# Fitting a minibinder to an acyl carrier protein

The site on this acyl carrier protein from Lentzea posed a problem of mixed chemistry. Its helices and loops presented valine, leucine, methionine and phenylalanine side chains among arginines and acidic residues. A binder had to cover the nonpolar surface while accommodating neighboring charges of both signs.

Target sequence: MSSPTSSLTEAVRGILGRTLPGGAAPADDEVPLRDLGLTSLRMVRVVVALREELGADLPDDLLRPETFHSVRTLVSAVRAATDGT

Starting binder, 85 residues: MDDEKEEEREEAIFKYLRKARAMVRSRVKAKKVDKEEIRKKLKGLFYKAFSMVDRPDPTEEEVEEAADLLVDYFMSQFEELAKKQ

Co-folded model of the target and the binder:
């Protein structure tokens, strides 16, 4: 459903905006987050924030660099984690 | 820094995160839950993993904060896992 995905996307962007050095998540969901300064330390902070703020506990098969490629991939992982996968 | 070196570090960080979760899950399953001992082990694992990151060196305070966040993150998951047993 586009509404739940849009709302989740905004929540993930909020977390990214508080973590990325530029202070804002990209408007384009396809931009590689590594290009915006999403370092390994920052990825760890995002992992923690996803659980703390969204209740999203990423399983082992999603604790991978690929998950953090873009807003789109991260939102997909968060949706999977919250839908009881 | 070389793309290959950064990819190796990102892979290593996530491998340490998965090892940390596995260690923590094992202790809950064995009912050997000592939160201070687990905190010290997670902090040690995180310091080791982070020593592989070669961007501007994080401060000791930044590493401490990330380690404390990871402790809370994994301990919260513990309580859920313990309820399933």
């Amino acid at each position: 459903m586009s509404s739940p995905t849009s709302s989740l996307t905004e929540a993930v962007r909020g977390i990214l905006g508080r973590t990325l050095p530029g202070g804002a998540a990209p408007a384009d969901d396809e931009v590689p987050l590594r290009d915006l300064g999403l370092t390994s330390l920052r990825m760890v902070r995002v992992v923690v924030a996803l659980r703390e703020e969204l209740g999203a506990d990423l399983p082992d098969d999603l604790l991978r660099p690929e998950t953090f490629h873009s807003v789109r991939t991260l939102v997909s992982a968060v949706r999977a984690a919250t839908d009881g996968t | 820094m070389d793309d290959e070196k950064e990819e190796e570090r990102e892979e290593a960080i996530f491998k340490y995160l998965r090892k940390a979760r596995a260690m923590v899950r094992s202790r809950v399953k064995a009912k050997k839950v000592d939160k201070e001992e687990i905190r010290k082990k997670l902090k040690g694992l995180f310091y080791k993993a982070f020593s592989m990151v070669d961007r501007p060196d994080p401060t000791e305070e930044e590493v401490e904060e990330a380690a404390d966040l990871l402790v809370d993150y994994f301990m919260s998951q513990f309580e859920e896992l313990a309820k399933k047993q």

All structures and outcomes here were predicted computationally, and none was tested experimentally. Each round mutated the incumbent, the best design up to that point, and was judged against it. Mutations always refer to the binder.

## Round 1: Y73H

Y73, in the binder's third helix, lay against target V47, V48 and R51. The calculation favored histidine, and Y73H entered the incumbent. H73 kept target V48 and R51 but left V47, while binder L17 gained contact with target L63. A smaller ring may have let the helices settle more comfortably.

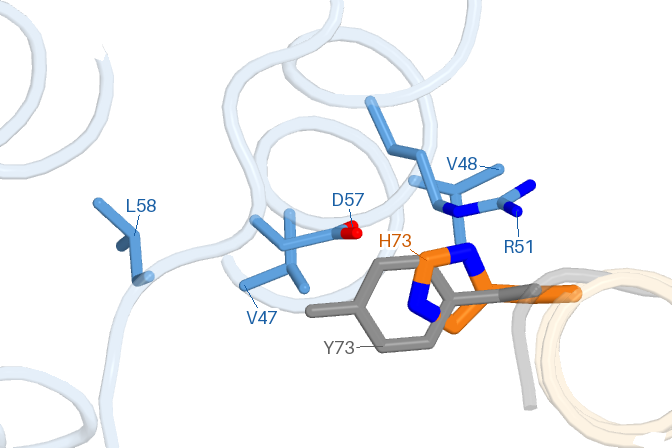
Y73H near target V47, V48 and R51, with the old side chain gray, the new one orange and target residues blue. Each close-up shows one of several predicted models, with close polar atoms joined by dashes; the discussion ignores those that don't recur across predictions.

## Round 2: P58D

The binder's loop residue P58 rested on target L41. With aspartate, computed binding went up, and the mutation was kept. D58 still touched that leucine, and binder R55 gained a hydrogen bond to target S40. Aspartate is an unlikely nonpolar partner, so the benefit may have come from freeing the loop of proline's constraint.

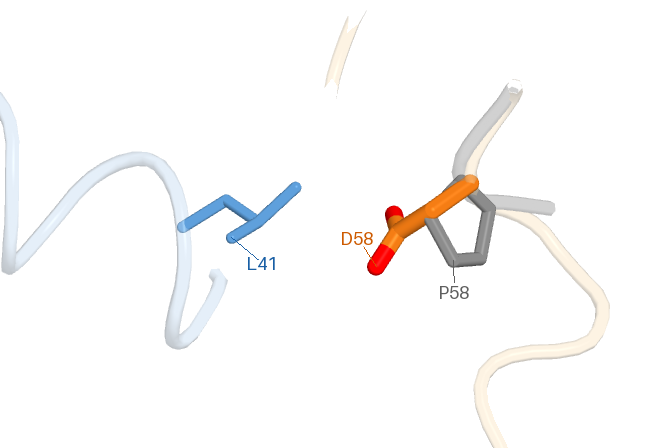
P58D beside target L41.

## Round 3: I13A

I13, in the binder's first helix, packed against target S40 and V44. The predicted effect of alanine was negative. A13 only grazed target V44, suggesting that a methyl group was too short to cover this surface.

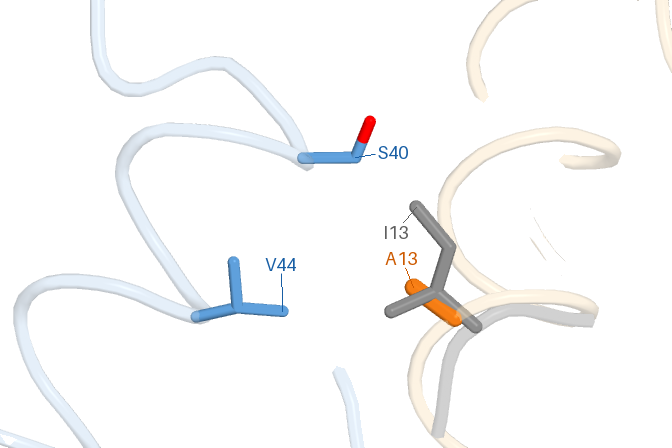
I13A with target S40 and V44.

## Round 4: F14Y

Binder F14, in the first helix, sat among target M43, L63, R64, P65 and F68. Tyrosine was disfavored by the calculation. Y14 kept the same neighbors, but binder E10 lost target M43 and P65. The added hydroxyl was probably awkward in this largely nonpolar pocket.

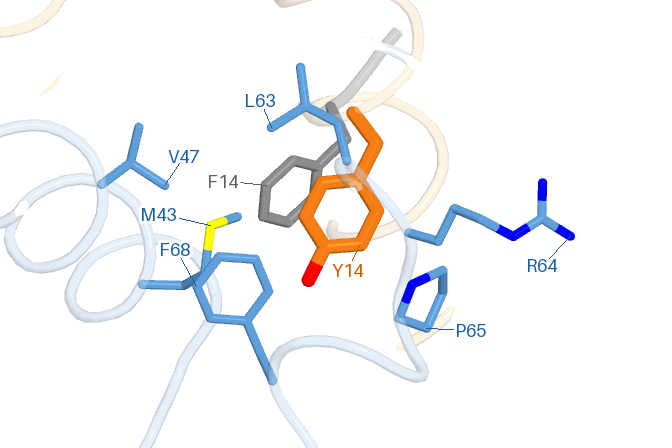
F14Y among target M43, L63, R64, P65 and F68.

## Round 5: R18A

One turn along, binder R18 touched target D60 and L63 and hydrogen-bonded to the L63 backbone, though it lay near the positive target R64. Computed binding went down with alanine. A18 retained only the D60 contact, so arginine's reach and hydrogen bond apparently outweighed any repulsion.

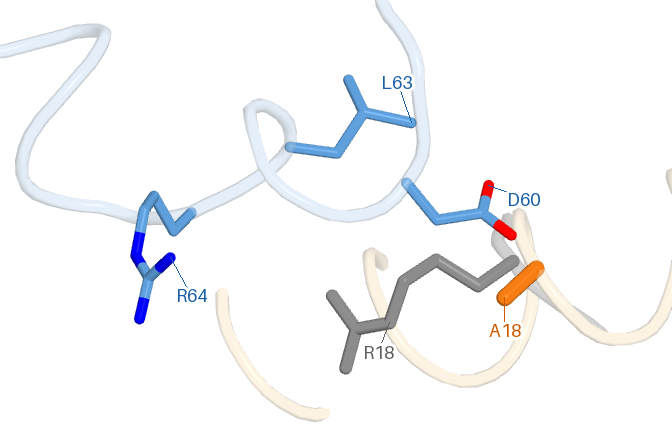
R18A with target D60, L63 and R64.

## Round 6: E11P

Binder E11 contacted target P65, close to the similarly charged E66. Proline had a negative predicted effect. P11 still touched target P65, but binder E10 lost its salt bridge to target R34 and its packing on S40 and M43. Lacking a backbone NH, proline may have distorted the first helix.

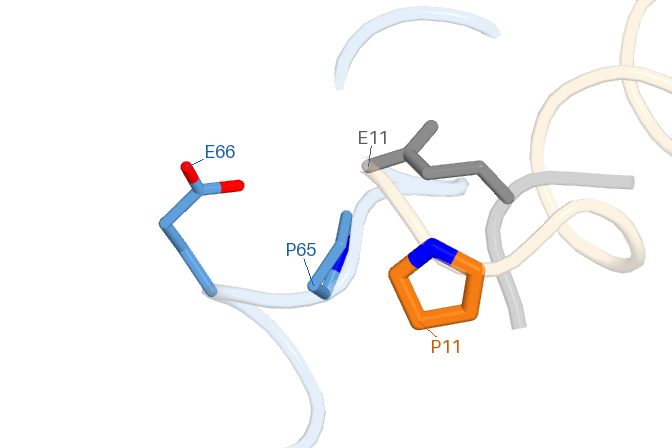
E11P beside target P65 and E66.

## Round 7: E6K

Near the binder's N-terminus, E6 only brushed target T39 and S40. Reversing its charge left computed binding essentially unchanged, and the incumbent stayed. K6 found no lasting partner, suggesting that this position contributed little at that stage.

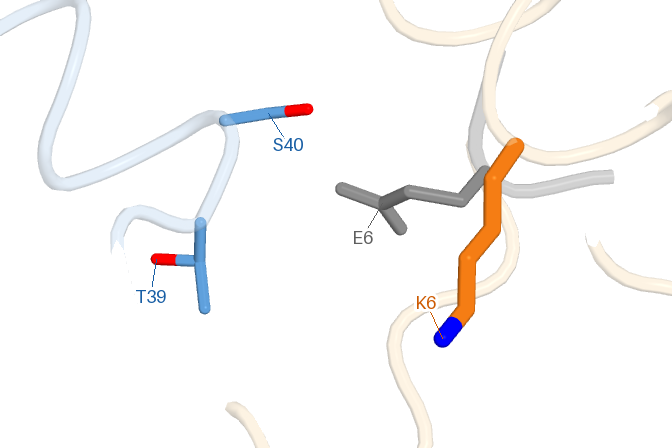
E6K near target T39 and S40.

## Round 8: L17N

L17, in the binder's first helix, leaned on target L63. Asparagine was strongly disfavored, and the binder could no longer be placed with confidence. A short, polar amide was probably a poor cover for this hydrophobic patch.

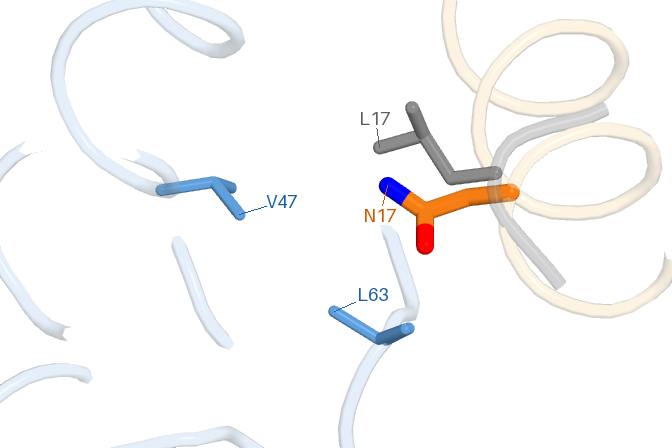
L17N with target V47 and L63.

## Round 9: L70Y+Q77L

In the binder's third helix, L70 packed against target V44, and Q77 against target R51. When both were replaced, computed binding fell sharply. Y70 had no stable target contact, and L77 only skimmed target R51 and D57. This round alone could not assign the loss to either mutation.

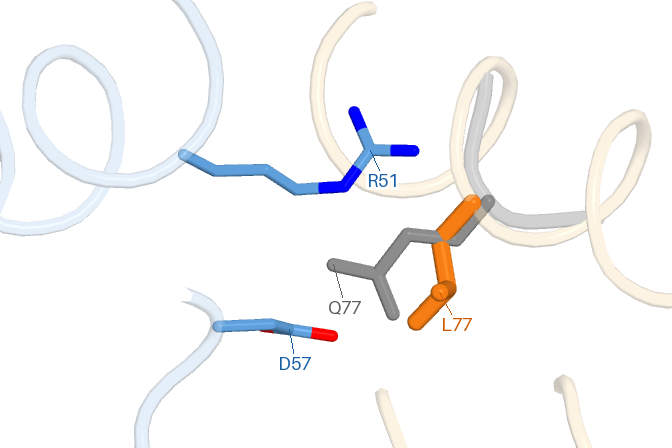
The Q77L mutation near target R51 and D57.

## Round 10: L70Y

Binder L70, the partner of target V44, was next mutated alone. The predicted effect was strongly negative, so L70Y needed no help from Q77L to do harm. Y70 did touch target V44 this time, but binder E10 and R55 lost their contacts with target S40. The larger ring may have displaced the surrounding structure.

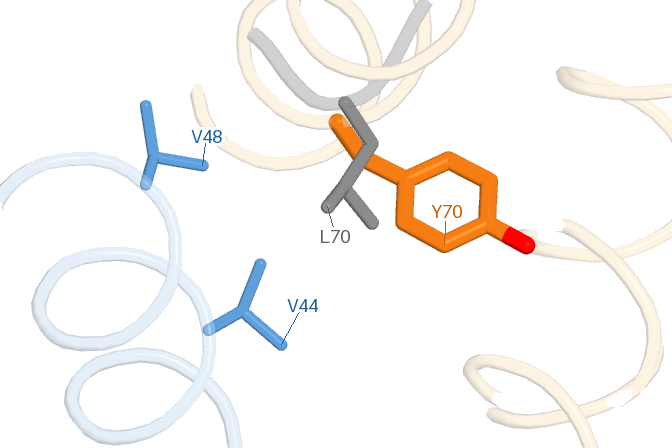
L70Y with target V44 and V48.

## Round 11: L69F

Next door, binder L69 lay on target R45 and V48. The calculation strongly disfavored phenylalanine. F69 kept both partners, while hydrogen bonds from binder R55 to target S40 and binder S76 to target R51 disappeared. Other polar contacts formed, so the contacts alone did not explain so large a drop; a poor fit for the rigid ring was plausible.

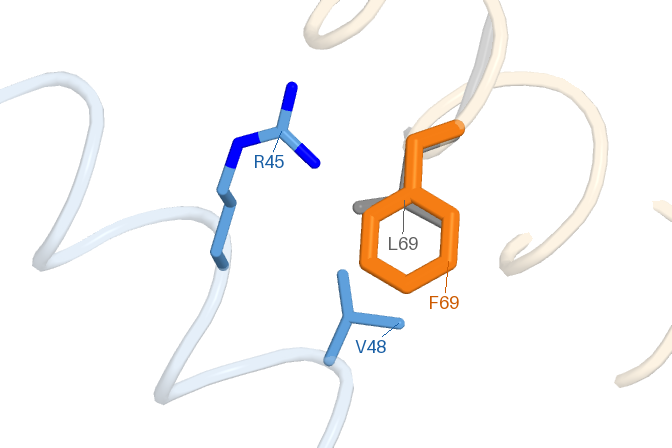
L69F against target R45 and V48.

## Round 12: R55W

The binder's loop residue R55 donated a hydrogen bond to target S40. The predicted effect of tryptophan was neutral, and arginine remained. W55 packed on target L41 instead, perhaps exchanging a polar contact for a nonpolar one of similar worth.

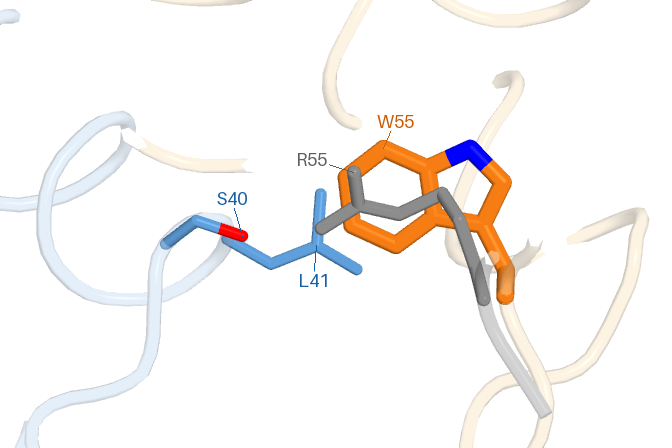
R55W near target S40 and L41.

## Round 13: E65S

Binder E65, in the third helix, formed a salt bridge with target R45. Computed binding held about level with serine, which was not adopted. S65 hardly reached the arginine. The bridge was apparently dispensable, as often happens when water competes for both charges.

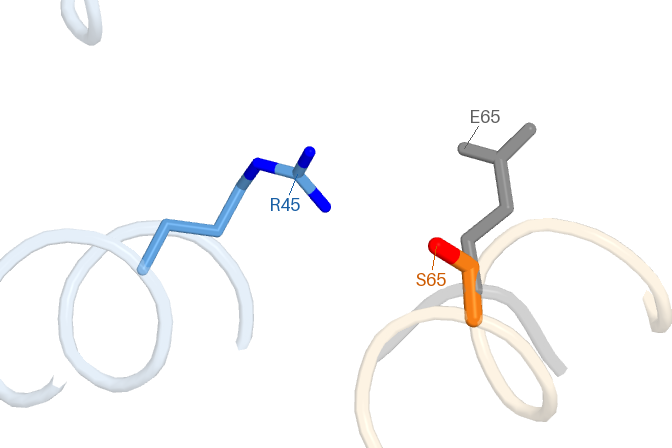
E65S beside target R45.

## Round 14: E7R

E7, in the binder's first helix, had no persistent target contact. Arginine was favored by the calculation and joined the incumbent. R7 packed against target R34, and binder L14's predecessor, F14, gained target V47. The new packing may have helped, but it brought positive charges together, and the contacts did not clearly explain the gain.

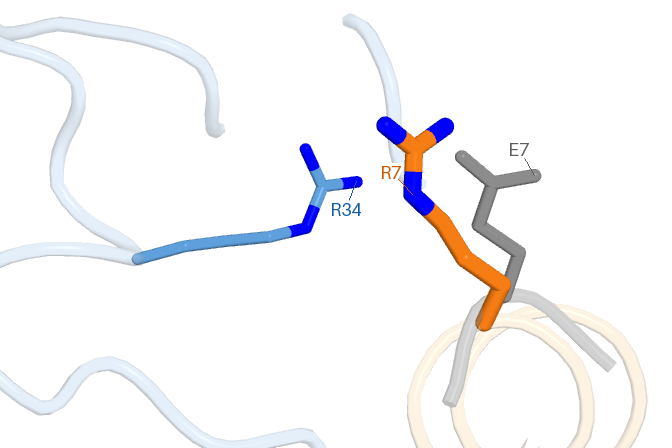
E7R beside target R34.

## Round 15: R18A

In the updated incumbent, binder R18 still touched target D60 and L63 and bonded to the L63 backbone. Alanine again lowered computed binding. A18 kept only target D60, and new contacts from binder E6 and R9 did not compensate. The repeat strengthened the inference that the hold on target L63 mattered.

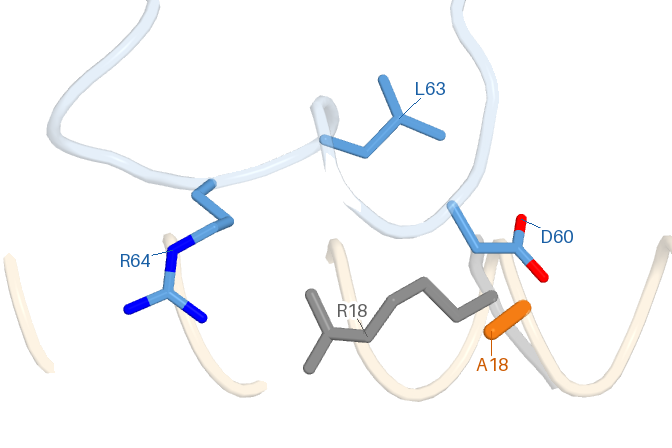
R18A with target D60, L63 and R64.

## Round 16: E10K

Binder E10, in the first helix, formed a salt bridge with target R34 and packed on S40, M43 and P65. The predicted effect of lysine was negative. K10 kept target S40 and M43 and hydrogen-bonded to the target L38 backbone, but lost R34 and P65. The new bond apparently could not replace the complementary charge.

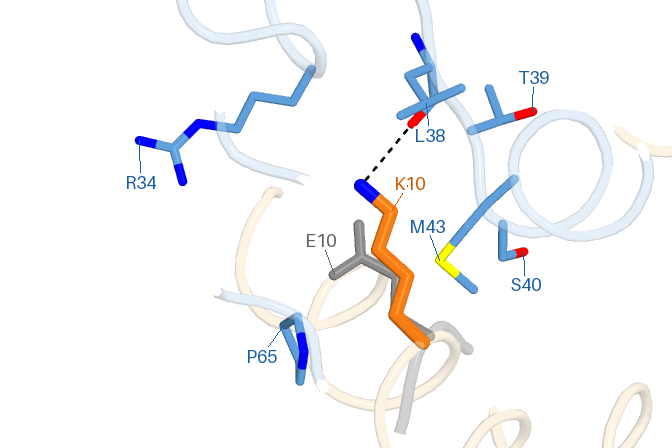
E10K among target R34, L38, S40, M43 and P65.

## Round 17: H73N

Binder H73 rested against target V48 and R51. With asparagine, computed binding went down. N73 had the same partners, though binder I13 lost target V44. Taken with the earlier tyrosine, this suggested that a compact ring fitted better than either a larger ring or a small amide.

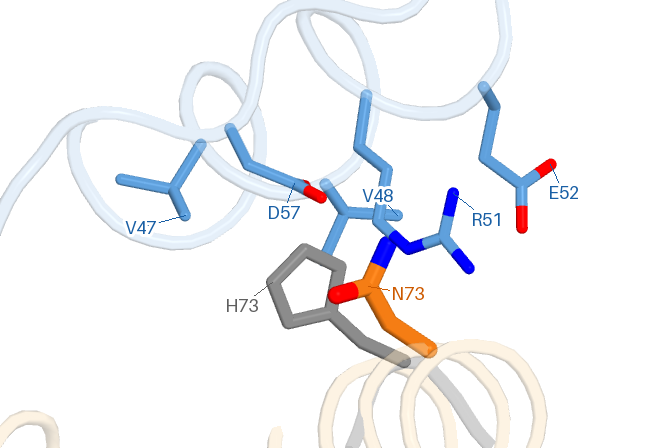
H73N near target V48 and R51.

## Round 18: F14L+L17Y

Binder F14 contacted target M43, V47, L63, R64, P65 and F68, while binder L17 touched target L63. The calculation favored the double mutation, which became the incumbent. L14 kept the pocket except for target V47, which Y17 now covered along with L63. Binder R7 also formed a salt bridge with target E66. Shifting bulk along the helix may have improved the fit, but neither mutation was tested alone.

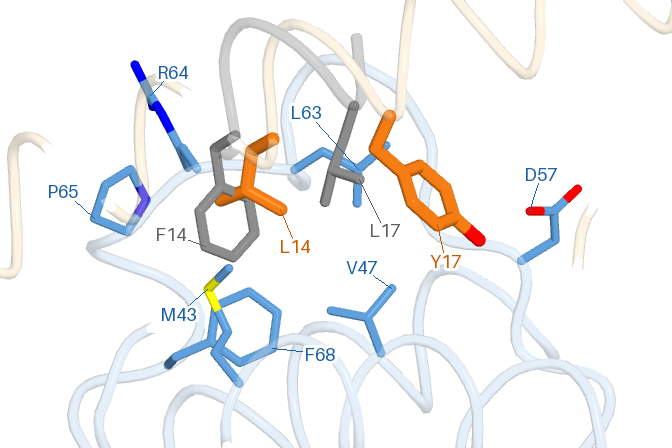
F14L+L17Y with target M43, V47, L63, P65 and F68.

## The final design

The best design carried E7R+F14L+L17Y+P58D+Y73H. The calculation favored it strongly over the start and placed its interface with confidence.

Final sequence: MDDEKEREREEAILKYYRKARAMVRSRVKAKKVDKEEIRKKLKGLFYKAFSMVDRPDDTEEEVEEAADLLVDHFMSQFEELAKKQ

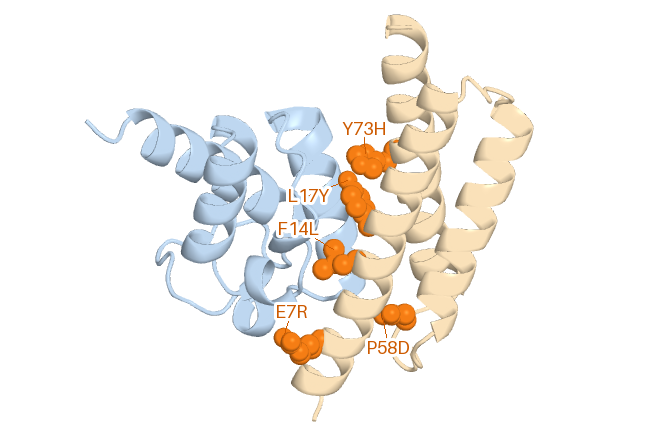
The final complex, with the target pale blue, the binder pale orange and side chains that differ from the start shown as orange spheres.

## What this target wants from a binder

The predictions favored an interface carried by the binder's first and third helices. In the first, I13 covered target S40, M43 and V44, and position 14 suited a nonpolar side chain in the pocket around target M43, L63, P65 and F68. Position 17 called for a sizeable hydrophobic surface over target L63, with the best combination pairing Y17 with L14. In the third helix, the leucines at 69 and 70 suited target V48 and V44, and histidine was the preferred residue at 73, where it finally also hydrogen-bonded to target E52.

Around this core, the calculation favored glutamate at binder position 10 facing target R34, arginine at 18 reaching the target L63 backbone, arginine at 7, and aspartate over proline at 58. Binder R21, R25 and E80 formed further modelled salt bridges but were never varied. Positions 6, 55 and 65 tolerated the substitutions tried.

The largest predicted penalties came from aromatic rings at binder positions 69 or 70 and asparagine at 17. The predictions also argued against alanine at 13 or 18, tyrosine at 14, proline at 11, lysine at 10 and asparagine at 73.